Engineer: The target is a DUF86 domain-containing protein from Actinomycetes: MSRTEPELLRTALLHLDFIDEYASMDLEQSVVVDAIALRLAGMIDALSGLPAPVLDDLFGEDWSAMRGLRNRIAHGYHLVAPEVLRITVIEELPDVREIIESRLRTS

The starting nanobody, numbered sequentially along its chain, is: QVQLQESGGGLVQAGGSLRLSCAASGNIDFIDDMGWYRQAPGKEREFVAAILRSGATAYADSVKGRFTISRDNAKNTVYLQMNSLKPEDTAVYYCASLDYDYWGQGTQVTVSS

Co-folded model of the target and the binder:
């Protein structure tokens, strides 16, 4: 996996680009939701390569929430409601994208 | 280090209402993304409702229009208002912090026909 901060941030953006593509599809289909979940896990894994102070600066308490989501995808996916994933994509990921893009512009 | 405690369950007749509460406590508590799940005897635990940090809500199809999730951040408490209850709503209801994978102990809801 990427080792530098810009490489990790760009990897996270790659996953977000796929999520945006999948979000334009029929979110009632389980295969679309599963693909989004896989890409969410990939985005969070890429971000997890960043130093803790950087993650705290970028996301604050939201980072703990992201790690929790990643853990549920890996260890309790049957409990991850498709409805929650849909709302996460619509309401929360645009802010995450902007944070990452802003960091890349200033680094 | 976060504790979740459900309350408000009980026995109610079909068509009745109940309000469940989930109080969060512990060091540096804050309610982020929270949800309600339920488990009937012999069945797997299933999603009921969620409320995200943004205030966005999501519901299982089986409860839409009858259940409402809400929260009071000052009290670190999440609520589930359950109206028009049906016998098939009978289950143990669990509160969960979706961000931290914490679960409460559960509260029994029994809906008699």
């Amino acid at each position: 996996m990427s080792r530098t901060e810009p490489e990790l941030l760009r990897t996270a953006l790659l996953h977000l680009d796929f999520i945006d593509e999948y979000a334009s599809m029929d979110l009632e289909q389980s295969v679309v939701v599963d693909a989004i979940a896989l890409r969410l896990a990939g985005m969070i894994d890429a971000l997890s390569g960043l130093p803790a102070p950087v993650l705290d600066d970028l996301f604050g308490e939201d980072w703990s929430a992201m790690r929790g989501l990643r853990n549920r995808i890996a260890h309790g996916y049957h409990l991850v409601a498709p409805e929650v994933l849909r709302i996460t994509v619509i309401e929360e990921l645009p802010d995450v994208r902007e944070i990452i893009e802003s960091r890349l512009r200033t680094s | 280090q976060v504790q979740l405690q459900e309350s408000g369950g009980g026995l109610v007749q079909a068509g009745g209402s109940l309000r469940l509460s989930c109080a969060a406590s512990g060091n540096i508590d804050f309610i982020d993304d929270m949800g309600w799940y339920r488990q009937a005897p012999g069945k797997e635990r299933e999603f009921v409702a969620a409320i995200l940090r943004s205030g966005a809500t999501a519901y299982a199809d089986s409860v839409k229009g009858r259940f409402t999730i809400s929260r009071d951040n000052a009290k670190n408490t999440v609520y589930l208002q359950m109206n028009s209850l049906k016998p098939e709503d009978t289950a143990v209801y669990y509160c969960a912090s979706l961000d931290y994978d914490y679960w409460g102990q559960g509260t029994q809801v029994t809906v008699s026909s």

Analyst: Every structure and binding outcome here is a prediction from modeled complexes of the two proteins, not a measurement.

Engineer: With the starting design as the reference, what does L98I in CDR3 do?

Analyst: Predicted affinity is lower, so the reference stays. L98 rests against target R72 and V84, and its backbone hydrogen-bonds to R72. The variant has no reliable placement on the target. Isoleucine is just as hydrophobic but branches nearer the backbone, so shape may matter here.

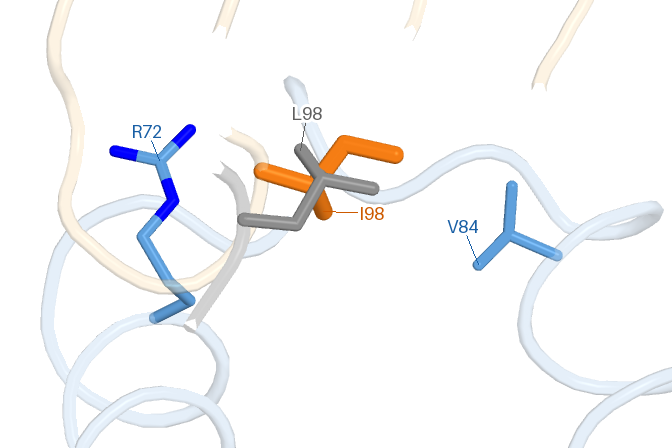
L98I beside target R72 and V84, with the old side chain in gray, the new one in orange and target residues in blue. The close-ups each come from a single predicted structure, whose polar contacts are dashed; only those that persist from model to model count as bonds in the text.

Engineer: And L52G+Y59G in CDR2?

Analyst: That is a large predicted loss, with no dependable binding pose. L52 sits against target I87, while Y59 only grazes target E83. Glycines remove both side chains and may loosen the backbone, though I can't separate their effects.

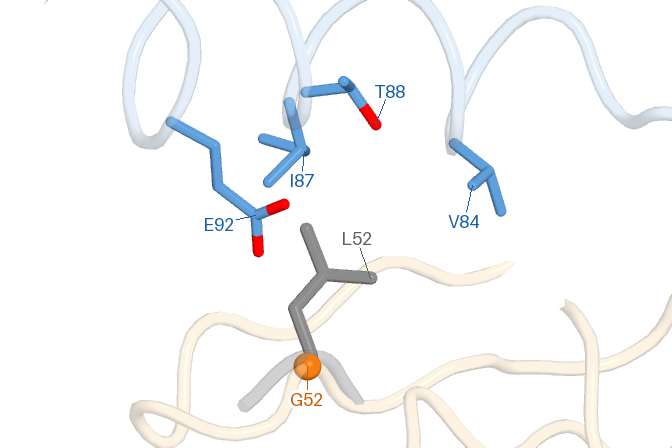
L52G, overlaid on the earlier pose, near target V84, I87, T88 and E92.

Engineer: What about D99I in CDR3?

Analyst: Predicted affinity is higher, and this becomes the reference. D99 makes only glancing contact with target R72, whereas isoleucine settles onto the target helix at A65, G68 and L69. That nonpolar patch probably suits a hydrocarbon side chain better than a carboxylate. The backbone of binder Y100 also gains a hydrogen bond to R72.

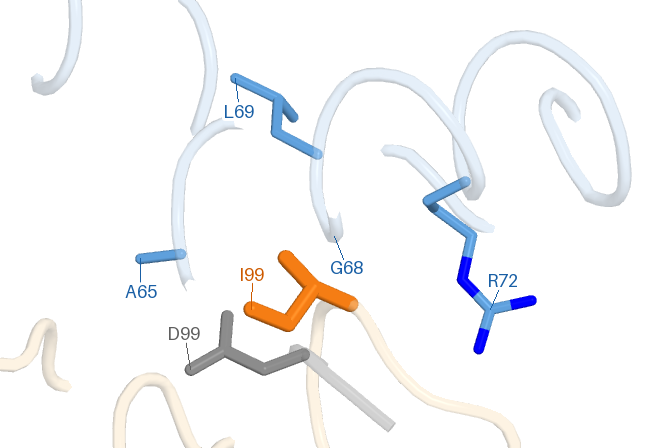
D99I near target A65, G68, L69 and R72, with the old binder overlaid on the new pose.

Engineer: With I99 in place, how does S54M+T57M fare?

Analyst: It brings a large predicted loss and no trustworthy pose. In CDR2, S54 hydrogen-bonds to target E92, and T57 brushes target I87. Methionine cannot replace serine's hydroxyl, which may contribute, but the added bulk at either position could also interfere.

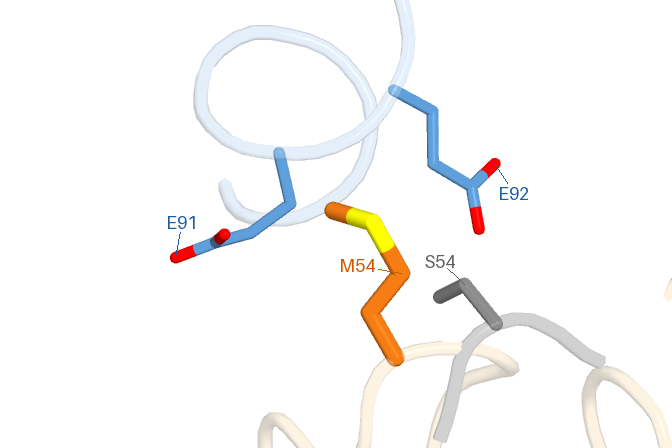
S54M beside target E91 and E92.

Engineer: What happens with R53P+S97F?

Analyst: Predicted affinity is much lower, and the binding pose is uncertain. R53 in CDR2 forms salt bridges with target E61 and D62. Proline gives those up and constrains the loop. S97 in CDR3 hardly reaches target R72, and a phenyl ring there may not fit. Either edit could be responsible.

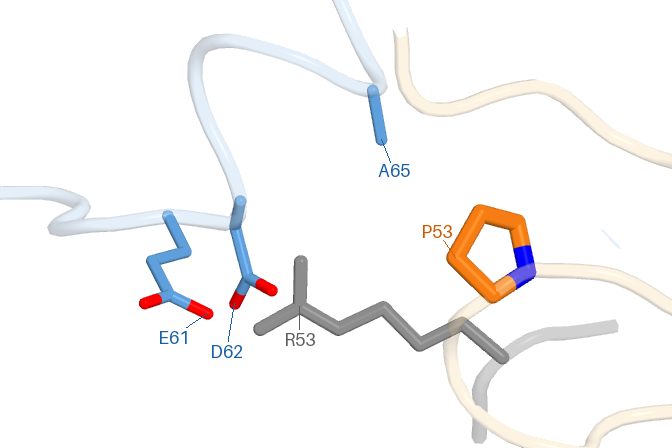
R53P near target E61, D62 and A65.

Engineer: How about S97Y+L98R?

Analyst: The result is a predicted loss, with a shifted pose. Y97 finds no consistent partner. R98 hydrogen-bonds to target S64, replacing leucine's contacts with target V84 and R72. Binder D101 gains a salt bridge to R72, but binder A58 leaves target I87, I99 leaves target A65, and binder D33 approaches the like-charged target E92. The new polar bonds apparently don't make up for those changes.

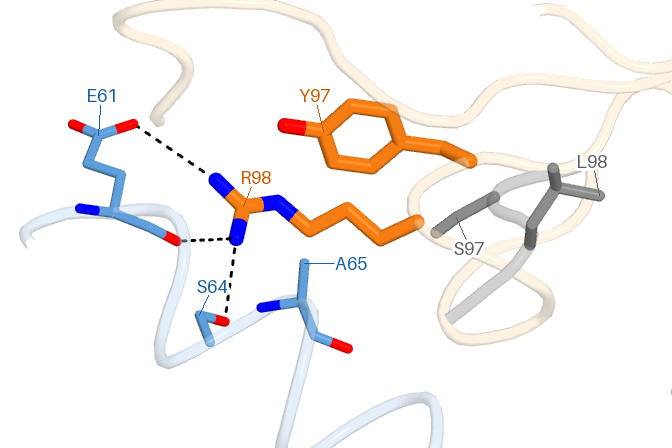
L98R and S97Y near target E61, S64 and A65, with the old binder overlaid on the new pose.

Engineer: What does L52H do alone?

Analyst: Predicted affinity falls sharply, and no convincing pose emerges. In the reference, L52 lies against target I87 and E92. Histidine's flat, polar ring probably fits that spot less well than leucine's nonpolar branches, despite the acid nearby.

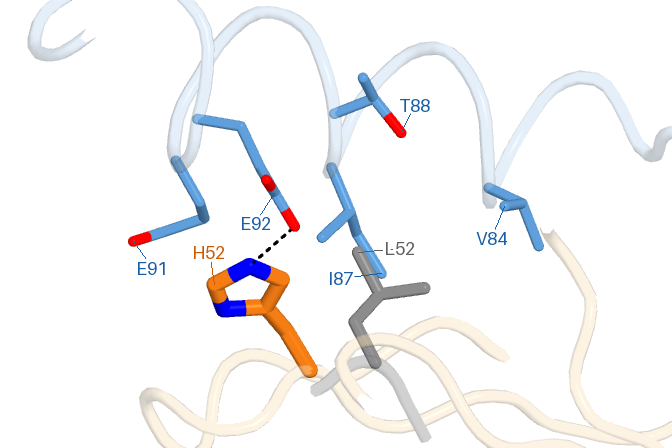
L52H near target V84, I87, T88, E91 and E92.

Engineer: And S54Y+L98Y?

Analyst: Together they give a large predicted loss, without a settled pose. S54 supplies the hydrogen bond to target E92, and L98 contacts target V84 and R72. Tyrosine keeps a hydroxyl at 54 but holds it much farther out, and its ring could crowd either site.

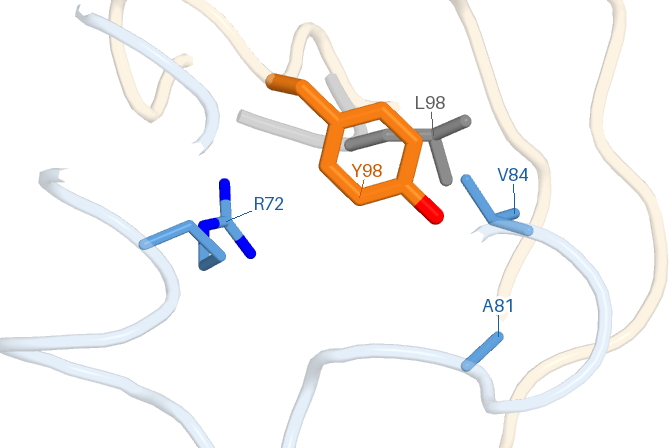
L98Y near target R72, A81 and V84.

Engineer: What comes of L52I+L98K+I99R+D101G?

Analyst: Predicted affinity is far lower, and the binder can't be placed with confidence. The edits reshape L52 against target I87 and put positive charges where L98 meets target V84 and I99 meets target L69, close to the positive R72. Glycine also removes D101's acid, which lightly touches R72. The charges look unfavorable, but no edit is isolated.

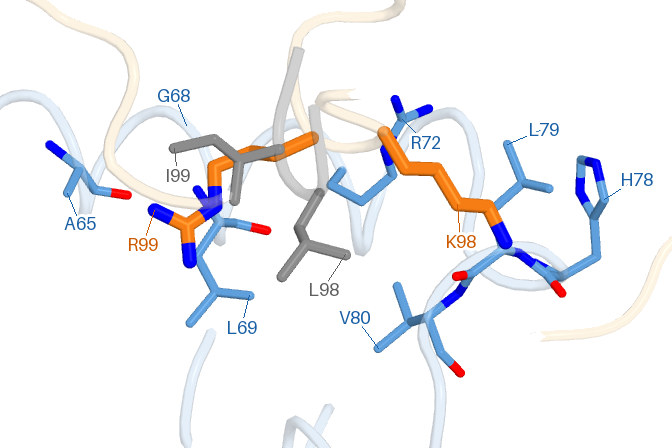
I99R and L98K, overlaid on the earlier pose, near target A65, G68, L69, R72 and L79.

Engineer: How does A56N+I99V compare?

Analyst: It is a large predicted gain and becomes the reference. In CDR2, N56 keeps alanine's contact with target E91 and adds a hydrogen bond to target E92, a natural partner for an amide. The smaller V99 still covers target G68 and L69 but no longer reaches A65. The new bond may help, though the two edits can't be credited separately.

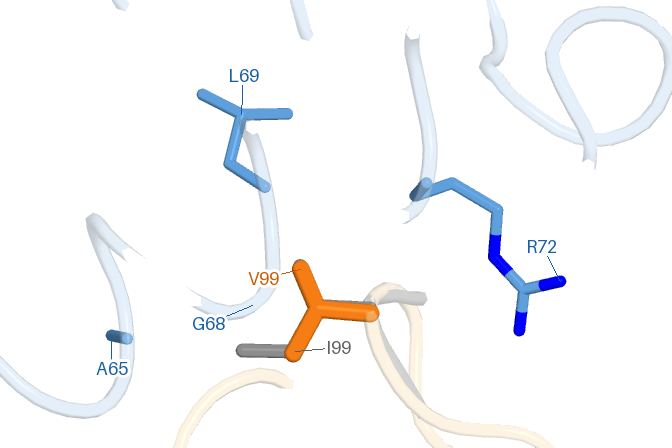
I99V near target A65, G68, L69 and R72.

Engineer: From that reference, what about D29S+F30L+R53E+V99E?

Analyst: Predicted affinity drops steeply, leaving no reliable pose. D29 and F30 in CDR1 have no lasting target contacts to lose. R53E turns a partner of target E61 and D62 into a like charge, and V99E puts an acid where valine covers target G68 and L69. Both are plausible causes.

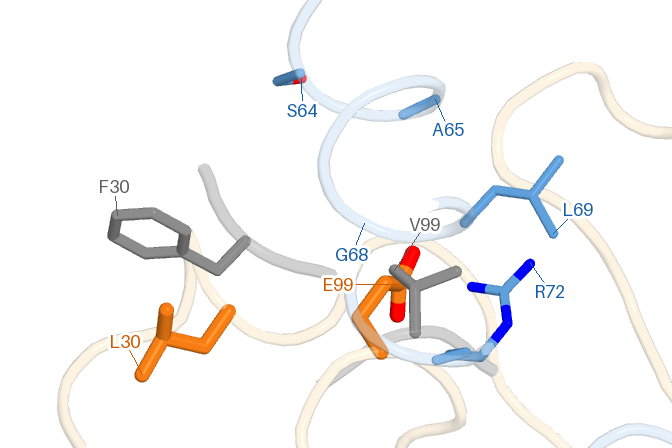
V99E and F30L near target S64, A65, G68, L69 and R72.

Engineer: And D32Q+D33I+A58M+D101E?

Analyst: Here there is a large predicted loss, and the pose is unresolved. In CDR1, D32 has no stable contact and D33 only skims target A65. A58 in CDR2 nestles against target E83, V84 and I87, where methionine may be too big. D101 forms a salt bridge with target R72 in this reference, and glutamate keeps the charge but changes its reach. I can't single out a cause.

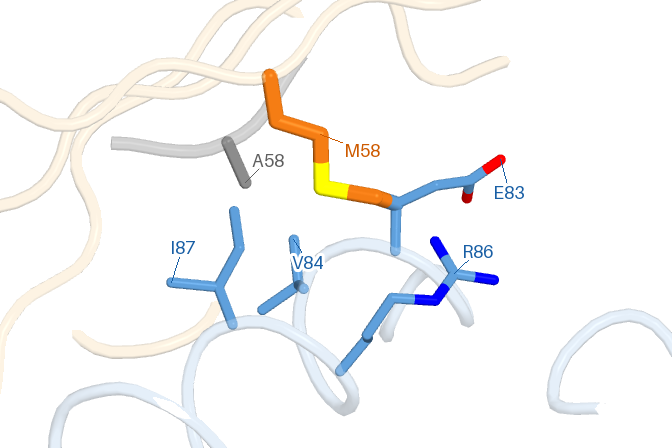
A58M near target E83, V84, R86 and I87.

Engineer: What is the effect of D32Y+R53N+N56A+V99Y?

Analyst: Predicted affinity rises, making this the reference. Y32 reaches target E61, where aspartate had no regular contact. N53 trades arginine's salt bridges for hydrogen bonds to target E61 and D62, so a positive charge seems optional. A56 stays against target E91 but gives up the bond to E92. Y99 spreads over target A65, G68, L69 and V84, a broader nonpolar surface than valine covers.

Elsewhere, the backbone of binder D29 bonds to target S64, and binder Y100 bonds to the backbone of target G68. Framework Y37 and W103 lose their contacts with target L79, and L98 loses its backbone bond to target R72. The gain belongs to the combination.

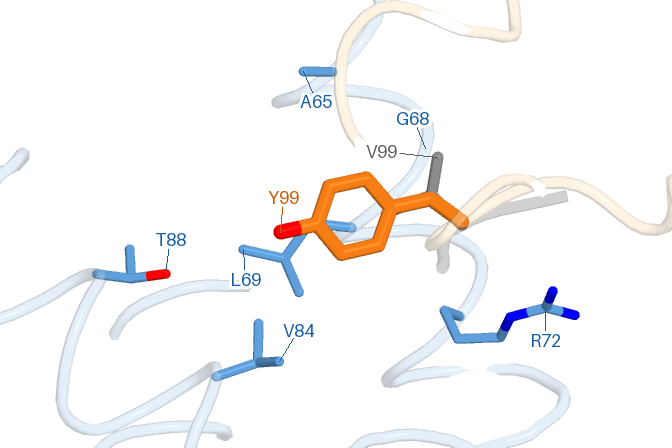
V99Y near target A65, G68, L69, R72, V84 and T88.

Engineer: With those edits carried forward, what does Y100D in CDR3 do?

Analyst: It causes a large predicted loss. Y100 lays its ring on target G68 and hydrogen-bonds to the backbone of target S64 and G68. Aspartate retains only its own backbone bond to target R72. The binder also loses D29's bond to S64, N53's bond to target E61 and Y99's contact with target A65, suggesting that the tyrosine steadies the surrounding interface.

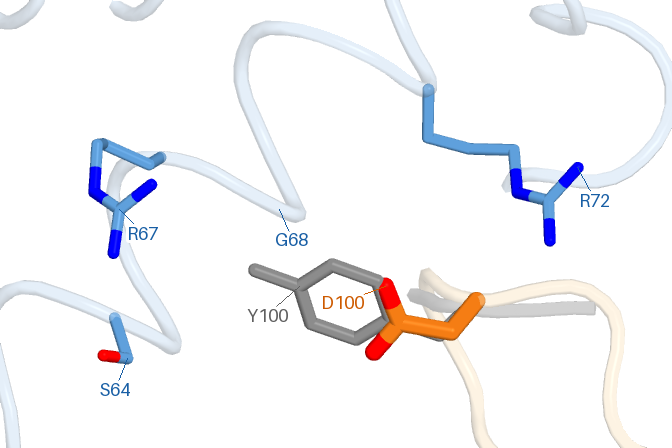
Y100D near target S64, R67, G68 and R72.

Engineer: What about Y32G?

Analyst: Predicted affinity is much lower. Glycine cannot replace the ring's contact with target E61. N53 loses its bonds to target E61 and D62, and D29 its bond to target S64, although Y37 regains its bond to the backbone of target L79. The ring may help seat CDR1 and CDR2 together, and glycine's flexibility could add to the loss.

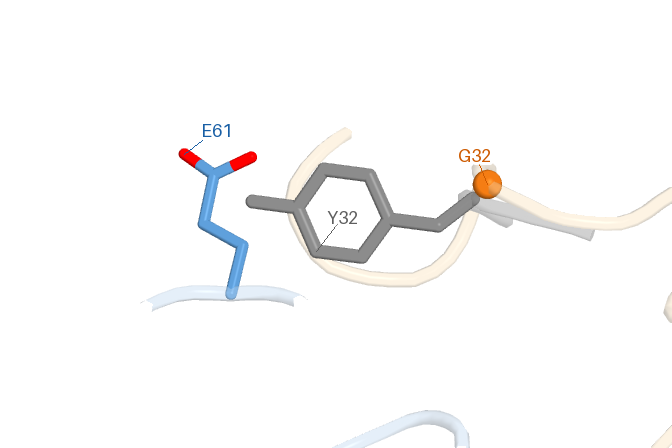
Y32G beside target E61.

Engineer: How does I28T+D29F+Y32K+Y100F turn out?

Analyst: The combination is a large predicted loss. Position 28 has no persistent contact either way. F29 leans on target S64 in place of a backbone hydrogen bond, and K32 forms a salt bridge with target E61. F100 keeps the contacts with target G68 and R72 but lacks the hydroxyl that bonds to the target backbone. N53 loses target E61 and D62, and Y99 loses target V84. Y37 and W103 return to target L79 and L98 bonds to R72 again, yet neither these contacts nor the salt bridge appears to compensate.

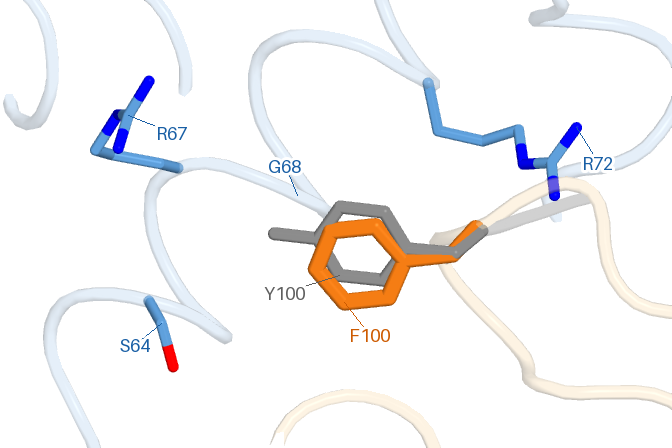
Y100F near target S64, R67, G68 and R72.

Engineer: And L98E by itself?

Analyst: Predicted affinity is far lower, with no credible pose. L98 lies against target V84, and a carboxylate would be costly to bury there, even with target R72 nearby. Along with the isoleucine result, this suggests that both leucine's shape and its nonpolar character matter.

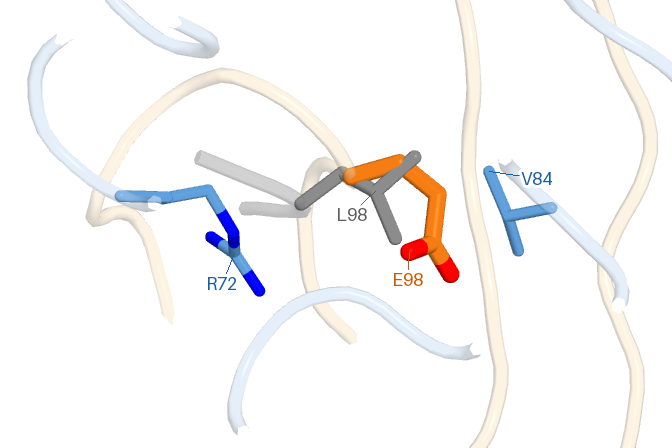
L98E beside target R72 and V84.

Engineer: What does Y100P do?

Analyst: It gives a large predicted loss. Proline keeps none of tyrosine's contacts with target S64, G68 and R72, having no aromatic ring, hydroxyl or backbone NH. Binder D29 also loses its bond to S64, and Y32 and N53 lose their hold on target E61. As with aspartate, the disruption spreads beyond CDR3.

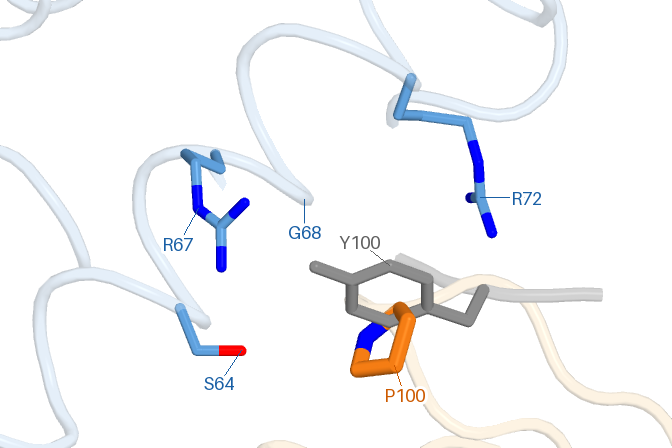
Y100P near target S64, R67, G68 and R72.

Engineer: Which design comes out best overall?

Analyst: The current reference, which differs from the start by D32Y+R53N+D99Y. Its predicted affinity is much higher than the starting design's, and its interface is modeled with confidence. Its sequence is: QVQLQESGGGLVQAGGSLRLSCAASGNIDFIYDMGWYRQAPGKEREFVAAILNSGATAYADSVKGRFTISRDNAKNTVYLQMNSLKPEDTAVYYCASLYYDYWGQGTQVTVSS

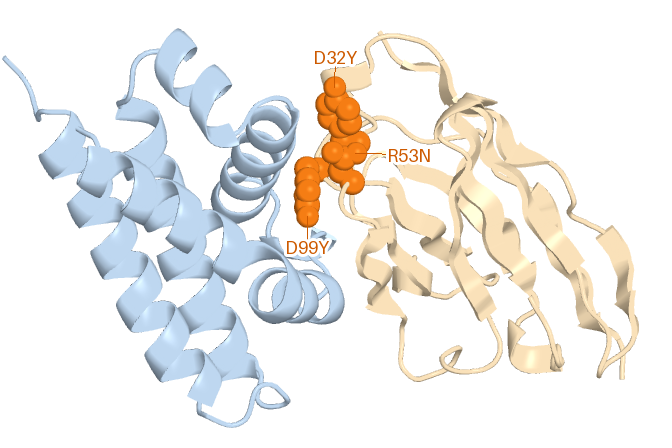
The final complex, with the target in pale blue, the binder in pale orange and side chains that differ from the start as orange spheres.

Engineer: So what does this target want from a binder?

Analyst: The predictions favor nonpolar coverage of its helices, bordered by hydrogen bonds. In CDR3, that means leucine at 98 against target V84, a hydrophobic or aromatic residue at 99 over target G68 and L69, and tyrosine at 100 reaching the target backbone at S64 and G68. Binder D101 pairs with target R72.

At target E61 and D62, they favor tyrosine at binder 32 and a hydrogen-bond donor such as asparagine at 53. Leucine at 52 covers target I87, serine at 54 bonds to target E92, and alanine or asparagine at 56 meets target E91. The small A58 and framework F47 sit against target E83 and its neighbors, though F47 is never varied.

The clearest things to avoid are isoleucine or glutamate at 98, aspartate at 99, histidine at 52, glycine at 32, and aspartate or proline at 100. Bulk at 54, 58 or 97 and an acid at 53 also look unfavorable, but that evidence comes only from combined edits.